A histidine on a helix, with leucines and a valine for company and arginine-bearing loops nearby, marks this site on a DUF433 domain-containing protein from Chloroflexota. The binder is a nanobody. All structures here are modelled, and every effect on binding is a computed judgment of the interface, with nothing measured.

Target sequence: MIEKATRMSEVTVLSIDTIVSDPKIRSGRPIIAGTTLMVQDVAAHHIYRKYTPEELAAQLQLSLAQVFAALAYYYDHKDEIDAQIEENDRLIREAKEKGFGQRHPPVLR

Starting nanobody: EVQLVESGGGLVQPGGSLRLSCAASGSTRNGMDMAWYRQAPGKGRELVAGIDPFFDTTYADSVKGRFTISRDNAKNTLYLQMNSLRPEDTAVYYCAFSEDGDDEGGEYDYWGQGTLVTVSS

A model of the two together, with the target as the first chain:
């Protein structure tokens, strides 16, 4: 069946669903769908470590589309993501001062 | 589900070297944190080295400068190059993979069965 497009403003919104949030992965921070790679880390390595999008794609086993989607999402939400990074860094420092946050083997049952 | 299989353990003289490998199969995802742990006879399991998806590493003080952790994301494989081995390094070595590295508790989700490293004259 052929779907008829609705003629309001003559714009059909097309979506990219490459960037997702899953509360079970990275505490719900934005990730690339199908991975556990955070948008903030991809962006930080591009901006501060000077990796090109092509280098990131090869190193992380991602498509260029995935890398560019992460960079686009970061810049579109920069203030929010930067605040999340700063809050996470604060929490990590606080946990280390109290002896929390070290990795341990899971309890085996 | 992810299955991890370690290899490369064995008997080696003090001062020698070994290279451990950990192969992952199953429902792996890009972006997992990975680590090596070890457990000596009669002791608790301890972290040896960790590496994140961007190759940033951490090491236990006891192995810094002697051991090198690395990973190959295309092969979903984790490595540990162990140089200048000492009798105190004798242990069963386990690899571990996690999808959420800095979560409360810091627990790894998947564990291998271990590979024995014995450092003896």
């Amino acid at each position: 069946m052929i779907e008829k497009a609705t003629r309001m403003s003559e714009v059909t919104v097309l979506s990219i669903d490459t960037i997702v949030s899953d509360p079970k992965i990275r505490s719900g921070r934005p990730i690339i769908a199908g991975t556990t790679l955070m948008v903030q880390d991809v962006a930080a390595h591009h901006i501060y470590r000077k990796y090109t999008p092509e280098e990131l794609a090869a190193q992380l086993q991602l498509s260029l589309a995935q890398v560019f989607a992460a960079l686009a999402y970061y810049y579109d939400h920069k203030d929010e993501i930067d605040a999340q990074i700063e809050e996470n860094d604060r929490l990590i420092r606080e946990a280390k001062e109290k002896g929390f946050g070290q990795r341990h083997p899971p309890v085996l049952r | 589900e992810v299955q991890l299989v370690e290899s490369g353990g064995g008997l080696v003289q003090p001062g020698g070297s070994l290279r451990l490998s950990c192969a992952a199969s199953g429902s792996t995802r890009n972006g997992m944190d990975m680590a090596w742990y070890r457990q000596a006879p009669g002791k608790g399991r301890e972290l040896v080295a960790g590496i994140d998806p961007f190759f940033d590493t951490t090491y236990a003080d006891s192995v810094k400068g002697r051991f090198t952790i690395s990973r190959d994301n295309a092969k979903n494989t984790l490595y540990l190059q162990m140089n200048s081995l000492r009798p105190e390094d004798t242990a069963v070595y386990y690899c571990a993979f996690s999808e959420d590295g800095d979560d409360e508790g810091g627990e790894y989700d998947y564990w291998g069965q271990g590979t024995l490293v014995t450092v003896s004259s």

Numbering runs sequentially along each chain, without an antibody scheme. Residues belong to the binder unless marked as the target's. Each mutant is compared with the parent sequence, meaning the best design so far.

What does R29S/D56N/G106N do to the starting nanobody?

Prediction: The combination is deleterious. In the parent sequence, R29 in CDR1 rests against target T36, D56 in CDR2 forms a salt bridge with target R49, and G106 in CDR3 only grazes the target. Neutral asparagine cannot keep that charge pairing, but the mutant has no reliable pose and no substitution can be singled out.

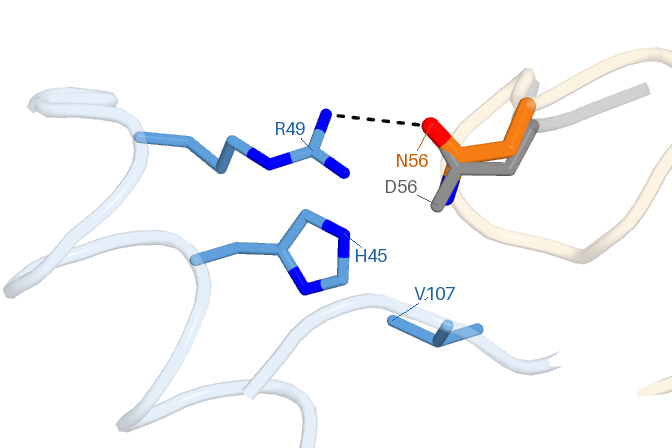
D56N near target H45, R49 and V107, with the old side chain gray, the new one orange and target residues blue. These views use one predicted model apiece and draw its polar contacts as dashes; the text follows the consensus of the predictions, so the two can differ.

What happens with N30D in CDR1?

Prediction: It is strongly deleterious, and the model cannot place the binder with confidence. N30 lies against target T35, hydrogen-bonds through its backbone to target T36, and uses its side chain to bond to the backbone of target L60 and Q61. Aspartate has nearly the same shape but lacks the amide hydrogens, suggesting that this spot needs a donor.

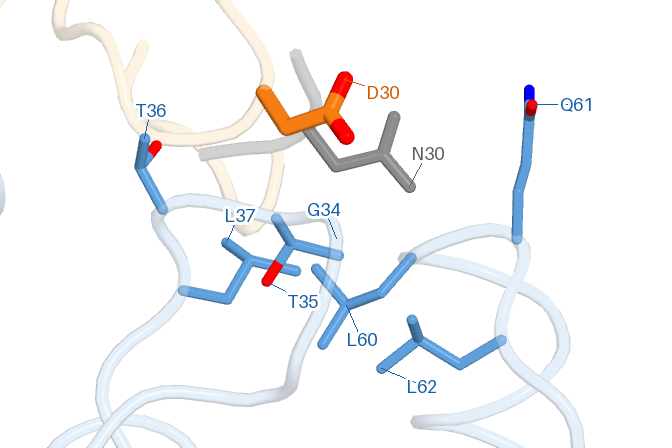
N30D with target T35, T36, L60 and Q61.

How does G106H in CDR3 fare?

Prediction: The effect is neutral. Glycine brushes target Q102, R103 and H104, and histidine makes no lasting contact, so the position seems to contribute little. The parent sequence stays.

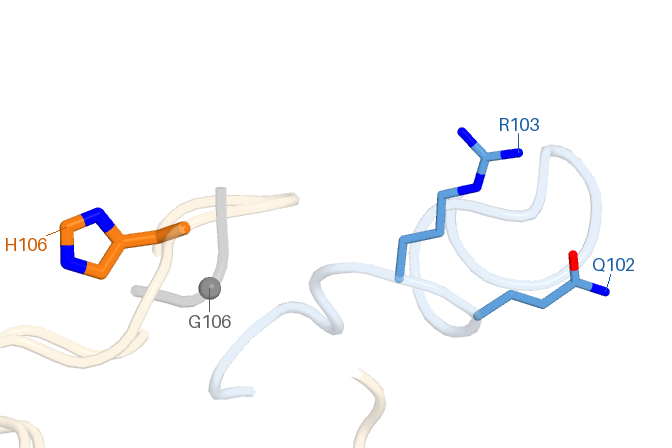
G106H beside target Q102 and R103.

What about N30M/G31E/S98E/G106E?

Prediction: This mutant is strongly deleterious and has no dependable pose. Methionine removes the N30 amide, while glutamate may crowd position 31, where the glycine backbone bonds to target R26 and T36. S98 and G106 in CDR3 had only glancing contacts, which makes the CDR1 pair the likelier cause, though neither is isolated.

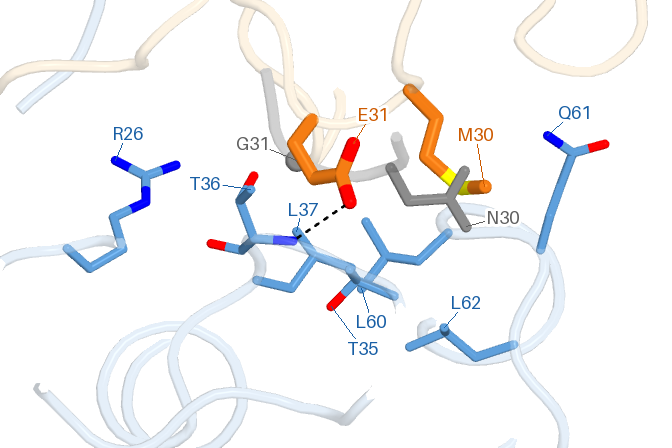
N30M and G31E among target R26, T35, T36, L60 and Q61.

What is the effect of N30P?

Prediction: Proline is deleterious here. It still leans on target T35, but the hydrogen bonds of N30 disappear and the binder shifts. M32 also loses its backbone bond to target T36, and D33 its salt bridge with target R26. Proline has no hydrogen to donate from side chain or backbone, which plausibly loosens this stretch of CDR1.

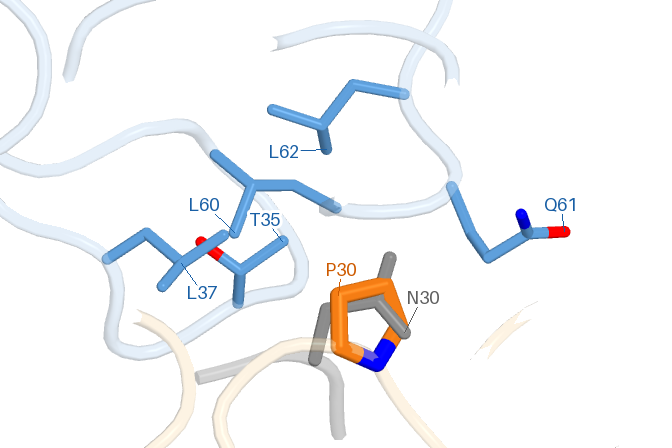
N30P with target T35, L37, L60 and Q61.

What does D100T do in CDR3?

Prediction: The substitution is beneficial, and this mutant becomes the parent sequence. D100 hydrogen-bonds to the backbone of target R26, whereas T100 pairs with that residue backbone to backbone. Neutral, branched threonine may help this acidic loop adopt a shape that suits the pairing.

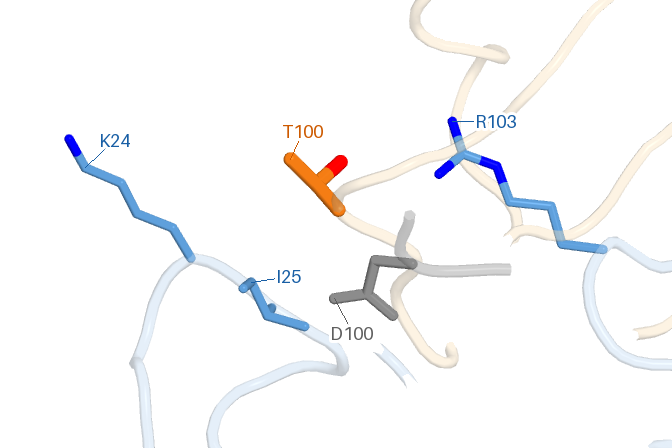
D100T near target K24, I25 and R103, with the old binder laid onto the new pose.

How does P53A/T57A/T58D/D103E compare?

Prediction: Together these are beneficial, and all are carried forward. In CDR3, D103 already forms a salt bridge with target R29. The longer E103 keeps it, adds one with target R109 and lies against target I92.

In CDR2, A53 only skims target L37, where proline packed. Position 57 stays out of contact, and D58 just reaches target K96. The pose shifts, and binder R29 gains packing against target T36. Glutamate's reach is an attractive explanation, but the gain belongs to the set.

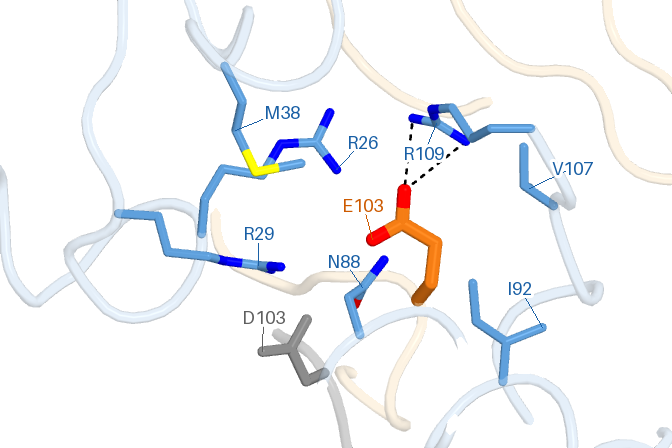
D103E with target R29, I92 and R109, with the old binder laid onto the new pose.

Does G105E in CDR3 change anything?

Prediction: It comes out neutral and is not kept. A faint contact with target H104 gives way to an equally faint one with target R103. E103 loses its salt bridge with target R29, so that pairing looks dispensable.

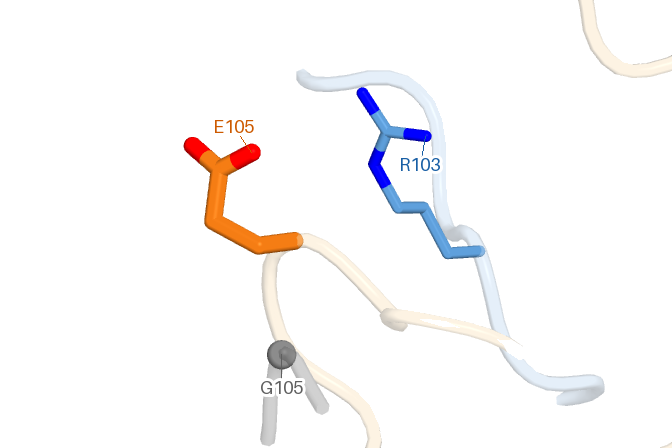
G105E beside target R103.

What follows from R29L in CDR1?

Prediction: A strongly deleterious effect, with no trustworthy pose. Binder R29 lies along target T35 and T36. Leucine is shorter, branched and uncharged, so arginine's length or polarity may matter, although the contacts alone do not explain so large a drop.

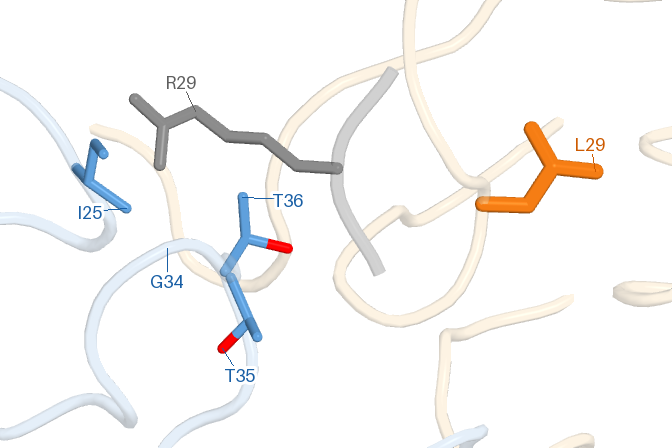
R29L near target I25, T35 and T36, with the mutant laid onto the earlier design's pose.

How does D102E in CDR3 turn out?

Prediction: Lengthening this acid is neutral. D102 lightly contacts target R26, S27, R29 and H104, while E102 only grazes target P105. Neither forms a salt bridge here, and the parent sequence is unchanged.

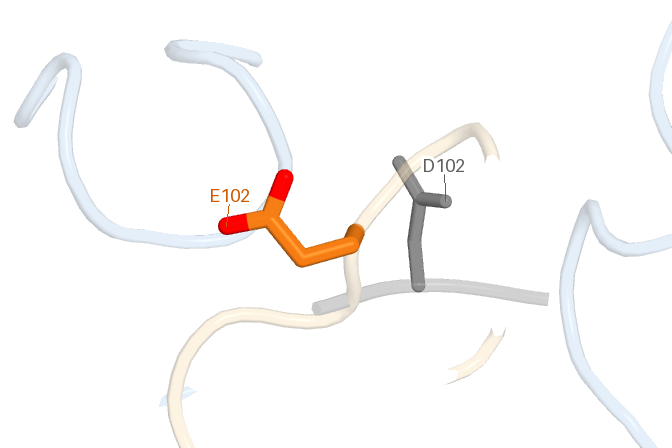
D102E with the old binder laid onto the new pose and no target residue close enough to be drawn.

What does R29L/N30P/M32N do to CDR1?

Prediction: The trio is deleterious. L29 packs against target T35 and T36 as arginine did, and P30 keeps the contact with target T35 and the backbone bonding to target T36. However, the bonds to target L60 and Q61 are gone, and N32 loses the backbone bond that M32 made to target T36. Those losses may account for the result. The penalty is milder than for R29L alone, so the effects do not simply add.

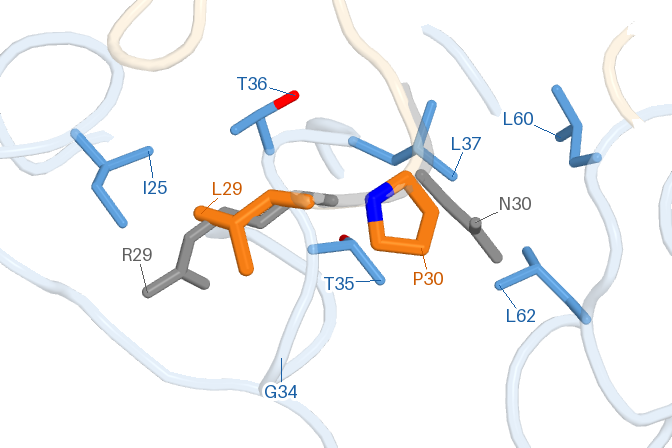
N30P and R29L with target I25, T35, T36 and L60.

What is the outcome of S98G in CDR3?

Prediction: It is deleterious. Neither serine nor glycine holds a steady contact with the target, yet the pose moves, T100 loses its backbone pairing with target R26, and E103 parts from target R29. Glycine's flexibility may unsettle the base of the loop.

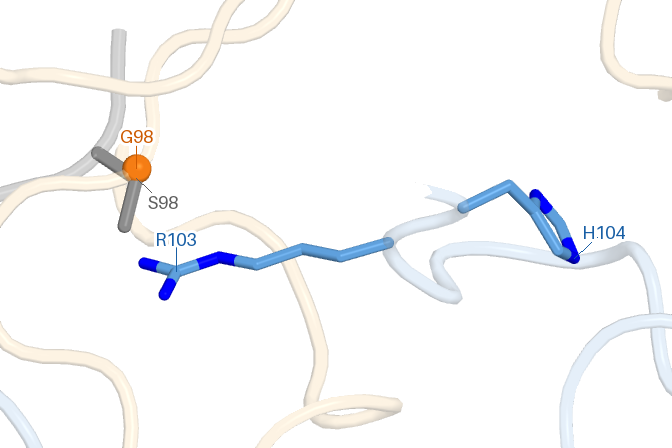
S98G near target R103 and H104.

And Y108S, further along CDR3?

Prediction: The smaller side chain is deleterious. Neither residue has a stable target contact in this background. The salt bridge between E103 and target R29 is lost, but G105E lost it without penalty, so the contacts leave the result unexplained. The tyrosine ring may support the loop itself.

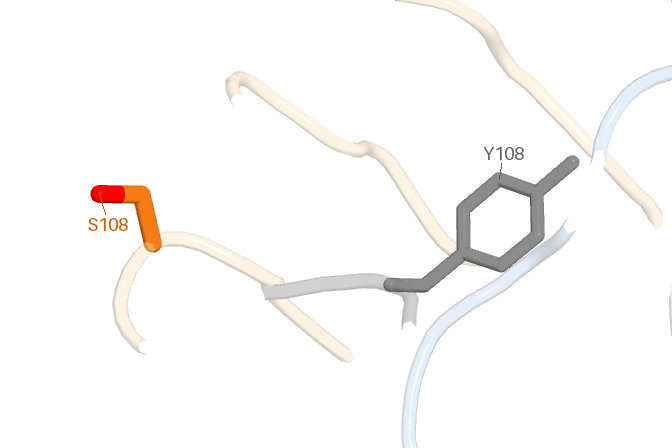
Y108S with the old binder laid onto the new pose and no target residue near enough to be shown.

How does N30K/F54S/E99Y/Y108S perform?

Prediction: The set is strongly deleterious, and no convincing pose emerges. F54 in CDR2 nestles among target L37, D41, V42, H45 and L60, a largely nonpolar patch that serine is too small to fill. Lysine can donate hydrogen bonds but is charged and much longer than N30. E99 only skims target I25 and T36, and Y108S is already unfavorable alone. The blame cannot be divided among them.

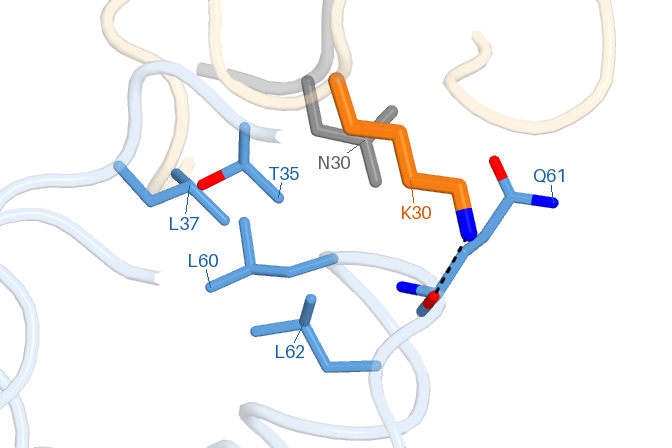
N30K with target T35, L37, L60 and Q61.

What comes of D33N/D102Q/E103H/Y108S?

Prediction: These substitutions are strongly deleterious as a group. D33 in CDR1 has a salt bridge with target R26 and packs against target H104, whereas N33 merely brushes that arginine. H103 gives up the glutamate's contacts with target R29, R109 and I92, while positions 102 and 108 still contribute little contact.

The binder shifts, and T100 loses its pairing with target R26. Framework Y37 gains a bond to the backbone of target H104, and E99 settles against target T36, without making up the difference. Removing several acids opposite an arginine-rich surface may add to the cost of Y108S.

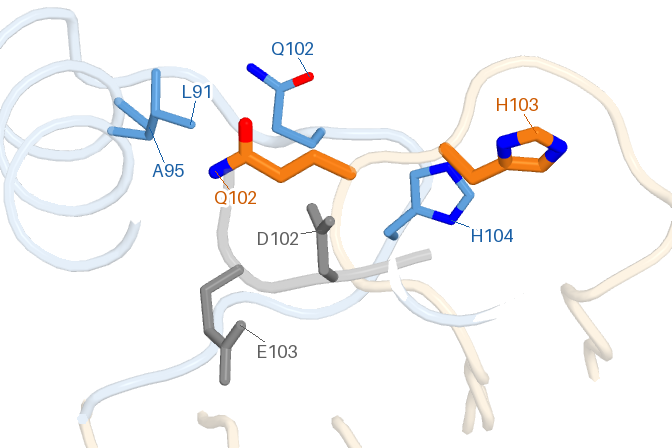
E103H and D102Q near target L91, A95, Q102 and H104, with the old binder laid onto the new pose.

What does D33P/F55G/D102E bring?

Prediction: The combination is beneficial and becomes the parent sequence. P33 gives up the salt bridge with target R26, and G55 in CDR2 loses phenylalanine's packing on target Q59. In the shifted pose, the backbone of A53 bonds to target Q59, and E102 takes over from E103 as the partner of target R29. G31 loses its bond to target R26.

D102E alone was neutral, so any benefit from it depends on the accompanying changes. Proline may stiffen CDR1 and glycine may let CDR2 settle closer, but neither is tested separately.

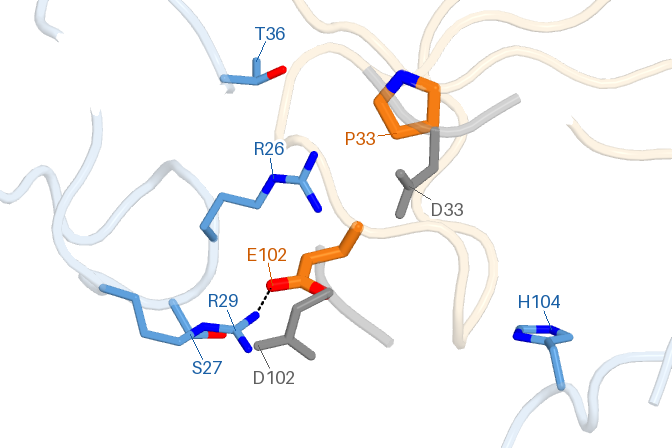
D102E and D33P with target R26, S27, R29, T36 and H104.

What happens with G50K/F54L/Y59T/E102F?

Prediction: The result is strongly deleterious, with the binder's placement uncertain. Leucine keeps position 54 hydrophobic but lacks the broad ring that lies against target D41, V42, H45, L56 and L60. F102 cannot form the salt bridge with target R29. G50 and Y59 in CDR2 have no steady target contact, though replacing them could disturb the nanobody's own structure. Any of these could contribute.

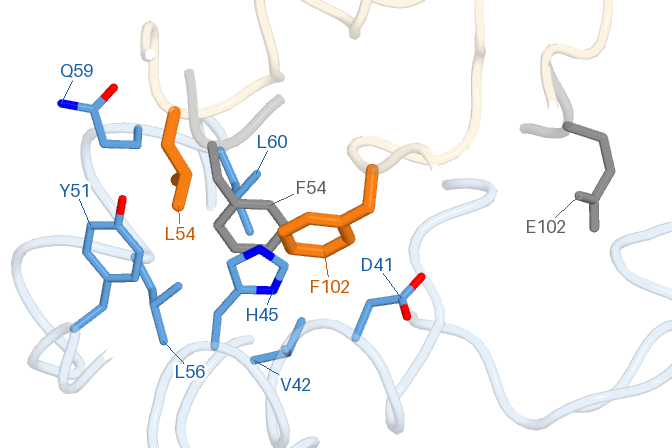
F54L and E102F, with target D41, V42, H45, L56 and L60 among the residues drawn.

Which design is best overall?

Prediction: It is the one that accumulates D100T, P53A/T57A/T58D/D103E and D33P/F55G/D102E. Its interface is modelled with confidence, and it is predicted to bind far better than the starting nanobody.

Final sequence: EVQLVESGGGLVQPGGSLRLSCAASGSTRNGMPMAWYRQAPGKGRELVAGIDAFGDADYADSVKGRFTISRDNAKNTLYLQMNSLRPEDTAVYYCAFSETGEEEGGEYDYWGQGTLVTVSS

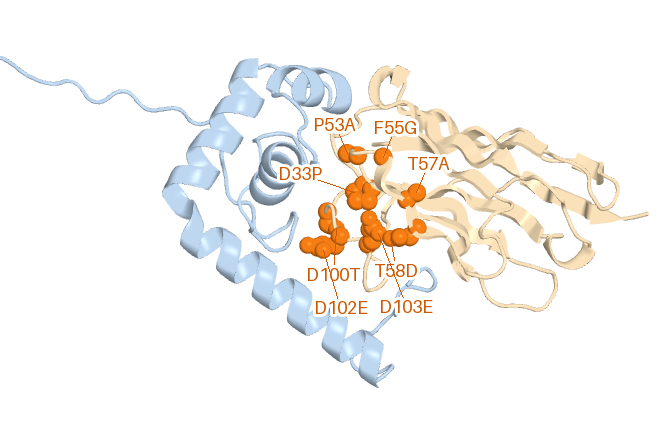
The whole final complex, with the target pale blue, the binder pale orange and side chains that differ from the start as orange spheres.

What does this target want from a binder?

The predictions favor a CDR1 whose backbone at positions 30 to 32 hydrogen-bonds to target T36, with arginine at 29 and asparagine at 30. The small, neutral N30 amide reaches the backbone of target L60 and Q61, and every mutant replacing it fares worse.

In CDR2, they favor the F54 ring against the helical patch around target H45, and an acid at 56 that pairs with target R49 and bonds to target H45. Both positions were changed only in combinations, so that evidence is less direct. The A53 backbone and framework N73 hold target Q59.

In CDR3, the modelled preference is for threonine at 100, backbone bonds from T100 and G101 to target R26, and a glutamate within reach of target R29. Individual salt bridges can be traded, and positions 105 and 106 tolerate the single substitutions tried. The predictions argue against disrupting the CDR1 hydrogen bonds, shrinking F54, stripping several acids at once, or trimming S98 and Y108, which seem to matter without steadily touching the target.